# Fitting a helical minibinder to a glutaredoxin domain

How can a helix cover a surface where aromatic rings and small hydrophobic side chains lie among glycine-containing loops and polar groups? Burying the oily parts is generally favorable, but any polar atom buried with them gives up water and needs a new partner. This was the problem posed by a site on a glutaredoxin domain-containing protein from the Parcubacteria group.

Target sequence: MFHFVNFNPEINKAVGGHHLNMSKVIIYSTPTCHFCHMAKEYFKSKNIAYEDIDVGPGNIEKQKELIQKSGQYGVPVIFIDDKMVLGFDRPKINQLLKTS

Starting minibinder, 67 residues: SREAREETILQIKDAIGESKIDVATIKRMKREARLAGDKKRLAELDRLGAKSHREFMARLRALLALL

Computed backbone of the complex, before any changes:
């Protein structure tokens, strides 16, 4: 369920032909994470589709996945076409979205 | 027990990671606020940063007490 909570195909449709290929955006988050919420609101405001992976309490396998991929326990961790961004780093996110 | 202690340590490490990321995020946002001349936002971020730093240090102390 949480893998697809915020995925909306209509958000990903070509809006004025801005993207020939959509960037794949994945965010690892928890329900109580303040900057995770800010990152998701940022993606929504930009009409950027993303997959939300909840690593909150009880999601042990997803927590392990986060540690294996990022080398650390914190959130948010954002992947843009398999390039990792630690935390809600808007300049780096925008840079990666522009070159993806 | 050892298992309970190890689970507690993992939970604290998880919280420390989030605190560390929050501190870094606030630091970047403060740079942006300074460049924009947004003194109100800078003051808000200073308060948030002080809170986040206290949380980070408390969590680090809790971890060290278990090691």
């Amino acid at each position: 369920m949480f893998h697809f909570v915020n995925f909306n195909p209509e958000i990903n449709k070509a809006v004025g032909g801005h993207h020939l290929n959509m960037s794949k955006v994945i965010i690892y988050s928890t329900p109580t994470c303040h900057f995770c919420h800010m990152a998701k609101e940022y993606f929504k405001s930009k009409n950027i589709a993303y997959e939300d992976i909840d690593v909150g309490p009880g999601n042990i396998e997803k927590q392990k996945e986060l540690i294996q991929k990022s080398g650390q326990y914190g959130v948010p961790v954002i992947f843009i076409d398999d390039k990792m961004v630690l935390g809600f780093d808007r300049p780096k996110i925008n840079q990666l979205l522009k070159t993806s | 027990s050892r298992e309970a202690r190890e689970e507690t340590i993992l939970q604290i490490k998880d919280a420390i990671g989030e605190s560390k990321i929050d501190v870094a995020t606030i630091k970047r946002m403060k740079r942006e606020a300074r460049l924009a001349g947004d003194k109100k936002r800078l003051a808000e971020l200073d308060r948030l940063g002080a809170k986040s730093h206290r949380e980070f240090m408390a969590r680090l102390r809790a971890l060290l007490a278990l090691l």

However plausible they seem, the structures and binding effects described here were all computed, not measured. Each step was compared with the parent sequence, meaning the best design up to that point.

## Step 1: K13L

Upon the K13L change, the complex was predicted to form less readily. In the binder's first helix, K13 had only grazed target Y73. Leucine might seem a natural neighbor for an aromatic ring, but the variant could not be placed reliably on the target, so its contacts offered no explanation. The parent sequence kept K13.

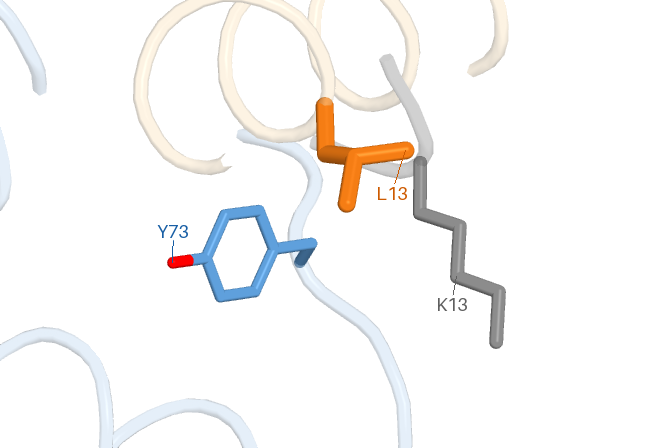
Binder change K13L beside target Y73, with the old side chain in gray, the new one in orange and the target in blue. The close-ups each come from a single predicted structure, whose polar contacts are dashed; only those that persist from model to model count as bonds in the text.

## Step 2: G17Y and E32L

Predicted binding with G17Y and E32L worsened. Both first-helix positions had made faint contacts, G17 with target Q72 and G74, and E32 with target P91. A tyrosine may have needed more room than glycine left, but no dependable arrangement emerged and neither change was tested alone. Both were dropped.

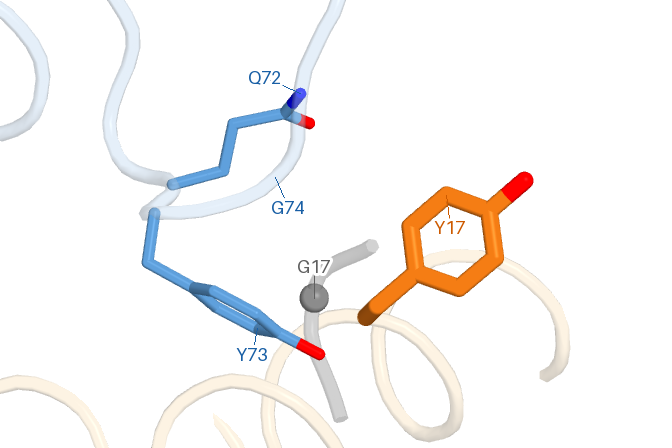
Binder change G17Y with target Q72, Y73 and G74.

## Step 3: L10P and E18L

For L10P with E18L, the model indicated impaired binding. In the first helix, L10 had lacked a steady partner, while E18 had rested against target V75. The variant's position on the target was uncertain. Proline interrupts a helix's backbone hydrogen bonds, making it a reasonable suspect, although E18L could also have contributed. Neither was kept.

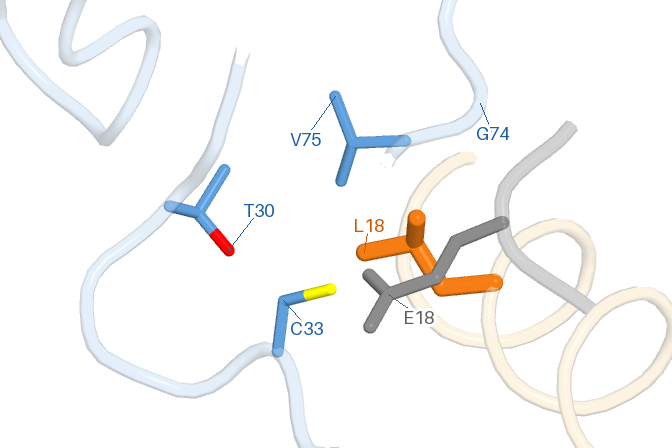
Binder change E18L with target T30, C33, G74 and V75.

## Step 4: I21T

Due to I21T, the modelled interaction was reinforced. Isoleucine in the first helix had packed against target G74 and V75, whereas threonine lightly brushed these and target Q72, P76 and G87. A smaller, partly polar side chain may have sat comfortably beside these loops in this design, though such faint contacts did not establish a cause. This variant became the parent sequence.

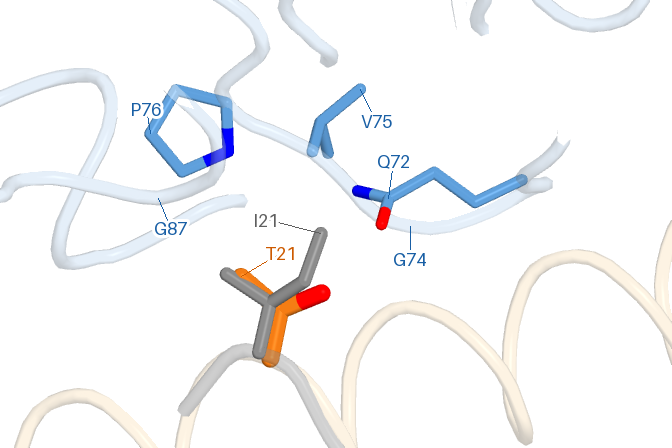
Binder change I21T with target Q72, G74, V75, P76 and G87.

## Step 5: L48I

The binder was altered by L48I, and its predicted grip was greatly loosened. From the second helix, L48 had lain against target H34 and F35; with isoleucine, no trustworthy complex was obtained. The two residues are isomers, but isoleucine branches nearer the backbone and suits helices less well, suggesting that hydrophobicity alone was not enough here. L48 stayed.

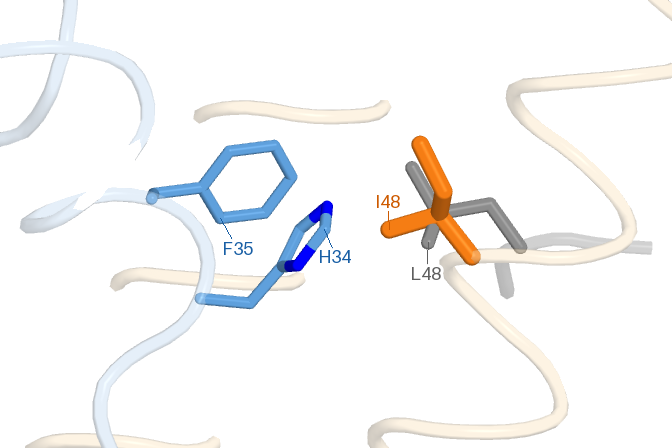
Binder change L48I with target H34 and F35.

## Step 6: E18Y and R28N

Upon introducing E18Y and R28N, the complex was expected to form far less readily. In the parent sequence, E18 had touched target C33, and R28, further along the first helix, had packed against target D89 and formed a salt bridge with it. Short, neutral asparagine cannot supply that charge pairing, and tyrosine adds bulk. Either could have mattered, but the new contacts could not be assigned with confidence. Both changes were discarded.

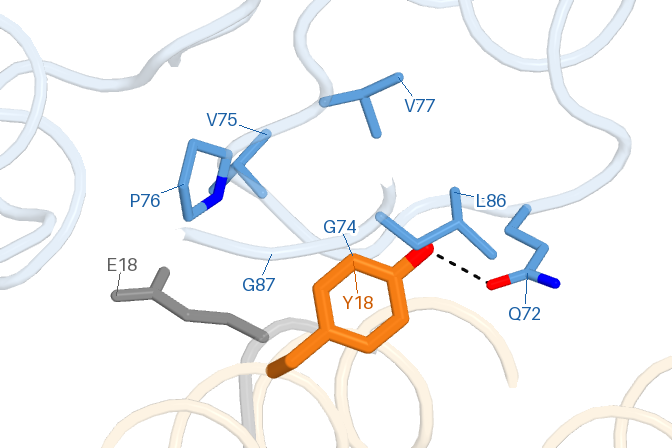
Binder change E18Y with nearby target residues, including G74, V75, P76 and L86.

## Step 7: I26Y

The model's output for I26Y was impaired binding. I26, in the first helix, had leaned on target F35, and the tyrosine variant found no convincing placement. A large ring may have fitted poorly among the other binder side chains gathered around that phenylalanine. The parent sequence retained I26.

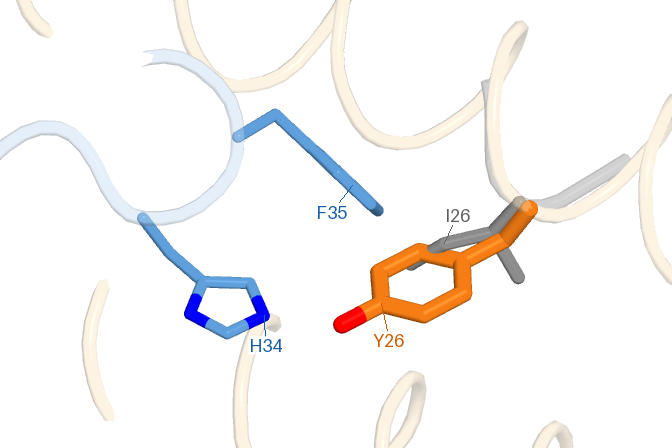
Binder change I26Y with target H34 and F35.

## Step 8: D14M

Computed binding with D14M improved greatly. D14, in the first helix, had only skimmed target V55, Q63 and Y73, whereas methionine settled against Q63 and Y73. Nearby, binder L10 gained packing against target Y73, and binder Q11 gained a hydrogen bond to target Q63.

Aspartate is short and costly to withdraw from water. Methionine is longer, uncharged and flexible, with a sulfur atom that interacts well with aromatic rings, so it probably filled this patch at less cost. D14M joined I21T in the parent sequence.

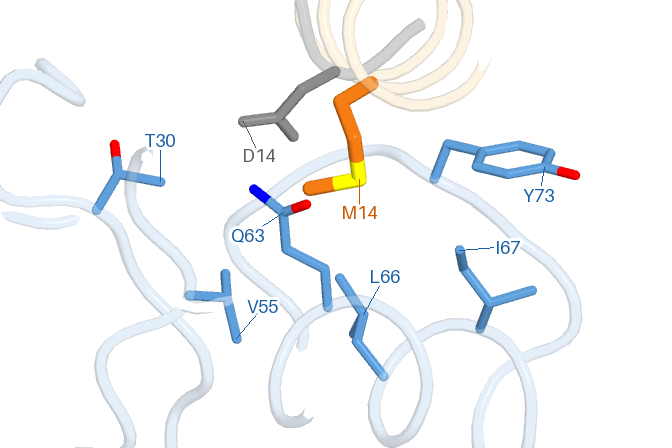
Binder change D14M with surrounding target residues, including V55, Q63 and Y73.

## Step 9: T21I and S52L

Due to T21I and S52L together, the predicted interaction was reinforced. The restored isoleucine replaced threonine's light touches with packing against target G74, V75 and L86. In the second helix, S52 had made no consistent contact, while leucine reached target H34 and F35, alongside binder L48. Elsewhere, binder L10 lost contact with target I60.

Greater burial of nonpolar surface was a plausible reason, but neither change could be credited separately, especially as threonine had been preferred in step 4. Both were carried forward with M14.

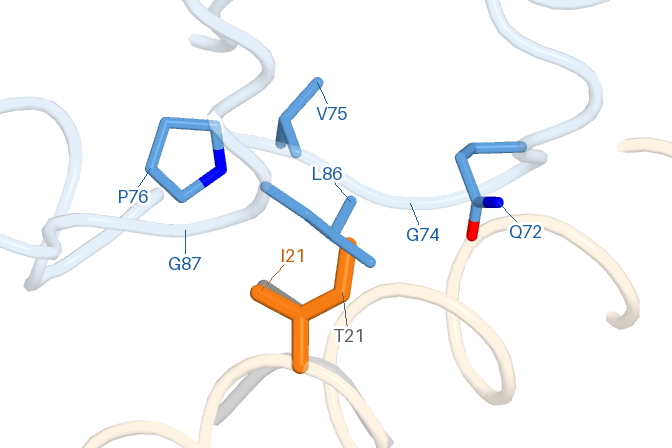
Binder change T21I with nearby target residues, including G74, V75 and L86.

## Step 10: K13Y

The binder was altered by K13Y, which left its modelled grip about as it was. By now K13 lay against target Y73, and tyrosine did the same. Lysine's hydrocarbon stem may have served as well as a ring, although the earlier leucine result, in a different parent sequence, warned against assuming that any nonpolar group would do. K13 remained.

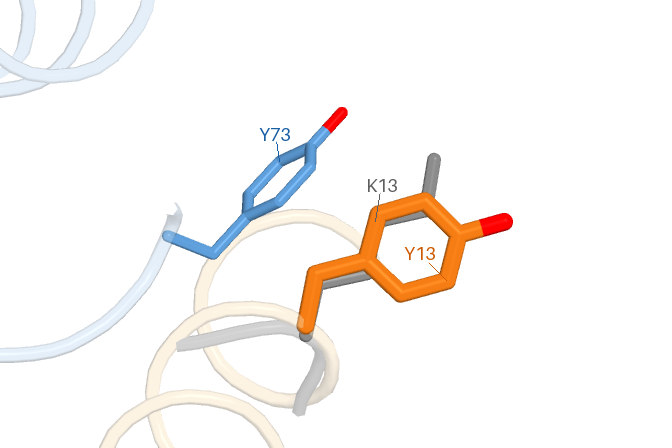
Binder change K13Y with target Y73.

## Step 11: L10N

Upon the L10N change, the complex was predicted to form about as readily. Leucine had packed against target Q63 and Y73, while asparagine made a hydrogen bond to Q63. That polar interaction may have offset the lost packing. The parent sequence kept L10.

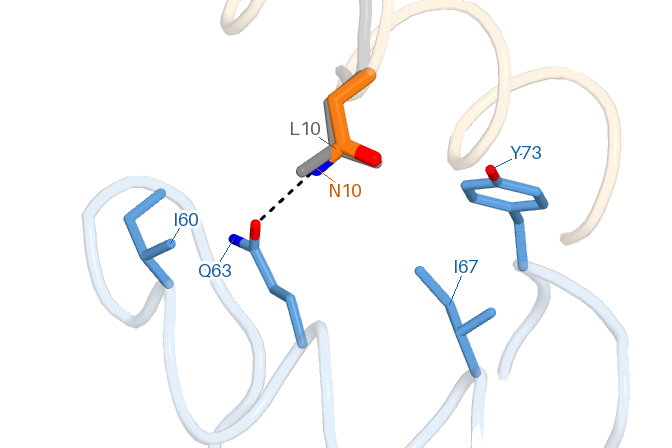
Binder change L10N with target I60, Q63, I67 and Y73.

## Step 12: E7R

Predicted binding with E7R held roughly steady. Near the start of the first helix, both side chains rested on target I60, and binder L10 also regained contact with that residue. Tolerance of a charge reversal suggested that the contact used the carbon stem common to glutamate and arginine. The change was not adopted.

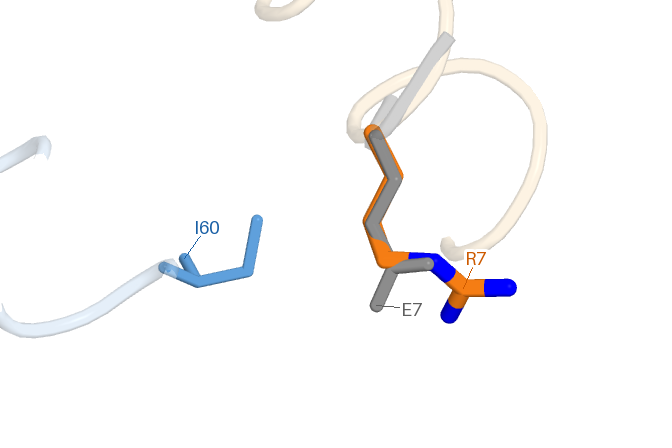
Binder change E7R with target I60.

## Step 13: D22M and I26W

For D22M with I26W, the model indicated impaired binding. Both first-helix positions contacted target F35 before and after. Binder M29 gained a contact with target M38, but binder E18 lost its contact with target C33. The added bulk may have shifted the helix unfavorably. That would agree with the I26Y result, though tryptophan's effect was not isolated here. Neither change was retained.

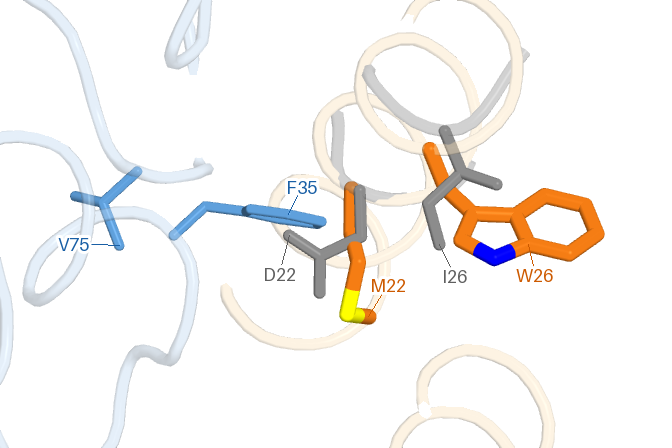
Binder changes D22M and I26W with target F35 and V75.

## Step 14: T25F

Due to T25F, the computed interaction was severely undermined. T25, in the first helix, had packed against target F35, and phenylalanine reached both F35 and F88 of the target. These contacts alone did not explain the loss. Possibly the ring crowded a space suited to something smaller, since touching more residues need not mean fitting better. T25 stayed.

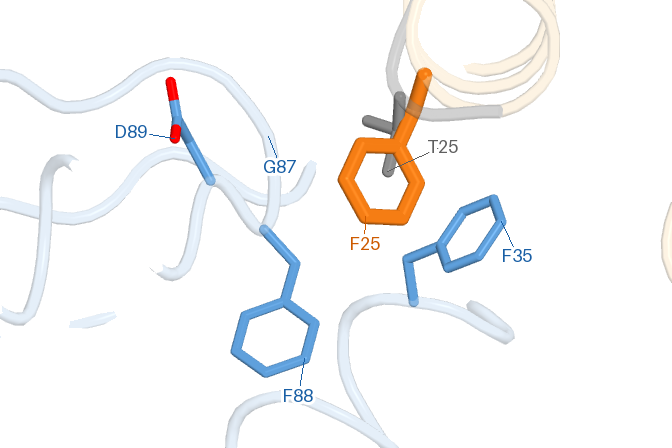
Binder change T25F with target F35, G87, F88 and D89.

## Step 15: I21V

The binder was altered by I21V, and its predicted grip stayed much the same. Valine, one carbon smaller, preserved the contacts with target G74 and L86 but gave up the one with V75. As the threonine variant had also suggested, close packing on target V75 appeared dispensable at this position. The parent sequence kept I21.

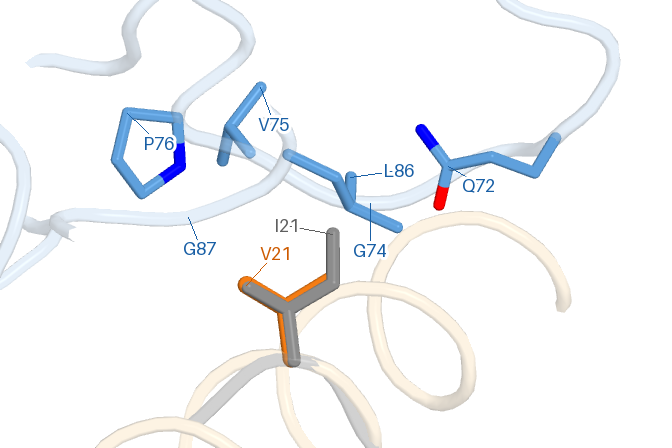
Binder change I21V with nearby target residues, including G74, V75 and L86.

## Step 16: E32D

Upon the E32D change, the complex was expected to form about as readily. E32 had scarcely reached target P91, and the shorter aspartate had no lasting contact. With the charge preserved and only a marginal touch removed, there was probably little to lose. E32 remained.

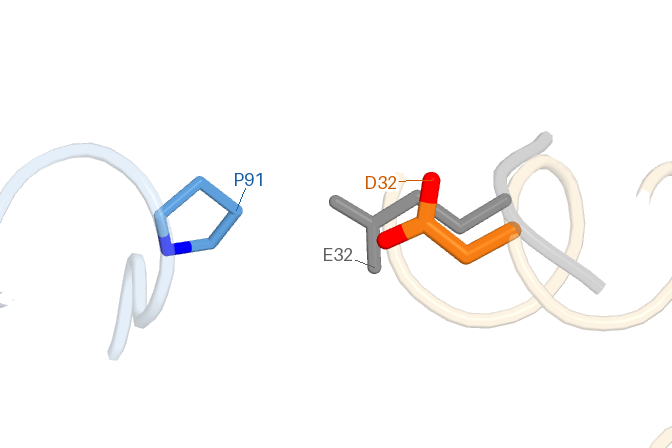
Binder change E32D with target P91.

## Step 17: E18V

Modelled binding with E18V held about level. Glutamate had lain against target C33 and V75, whereas valine met target G74. The negative charge therefore seemed unnecessary in this parent sequence, a further reason not to blame the losses in steps 3 and 6 simply on its removal. The change was not carried forward.

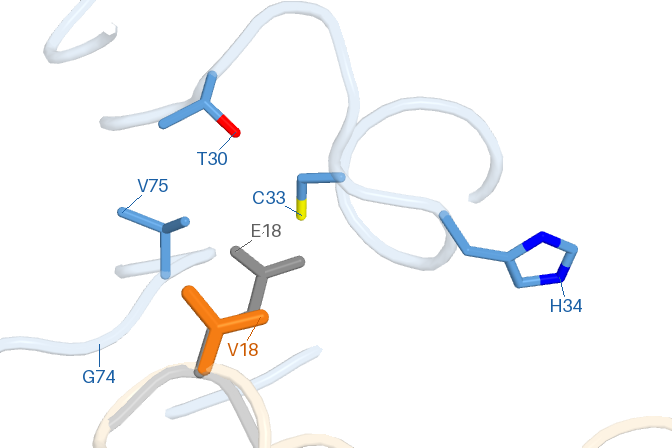
Binder change E18V with target T30, C33, H34, G74 and V75.

## The resulting design: D14M and S52L

The best design overall came from step 9 and was predicted to bind far better than the start. It differed only by D14M and S52L, because position 21 had returned to isoleucine.

Final sequence: SREAREETILQIKMAIGESKIDVATIKRMKREARLAGDKKRLAELDRLGAKLHREFMARLRALLALL

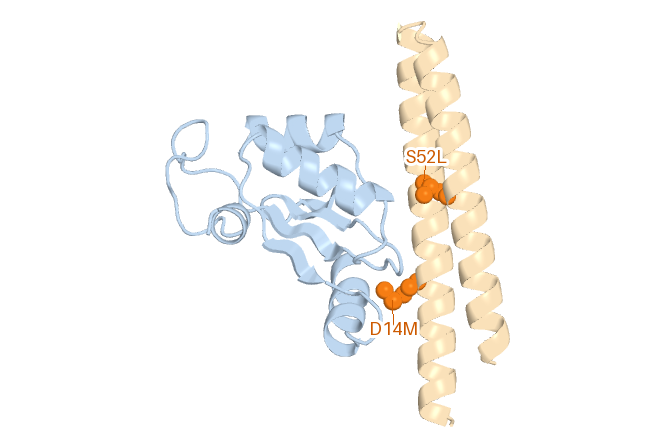
The whole final complex, with the target in pale blue, the binder in pale orange and the changed side chains, M14 and L52, as orange spheres.

## What the predictions favored

In the confidently modelled final complex, the binder's first helix supplied most of the interface. The predictions favored methionine over aspartate at position 14, giving a flexible, nonpolar side chain against target V55, Q63 and Y73. Target F35 was surrounded by binder D22, T25, I26 and M29, while L48 and L52 covered it and target H34 from the second helix. Binder R28 paired with target D89 and hydrogen-bonded to the backbone of target F88. This supported a long, positive side chain at 28 and leucine at 52, although neither position was changed alone.

Other binder positions allowed more freedom. Compact, branched residues suited position 21, and particular replacements at 7, 10, 13, 18 and 32 made little predicted difference. The changes to avoid were aromatic bulk at 25 or 26, isoleucine at 48 and leucine at 13, with less certain warnings against proline at 10 and tyrosine at 17 or 18. Overall, the predictions favored a binder that filled the patch beside target Y73, enclosed target F35 without crowding it and offered target D89 an opposite charge.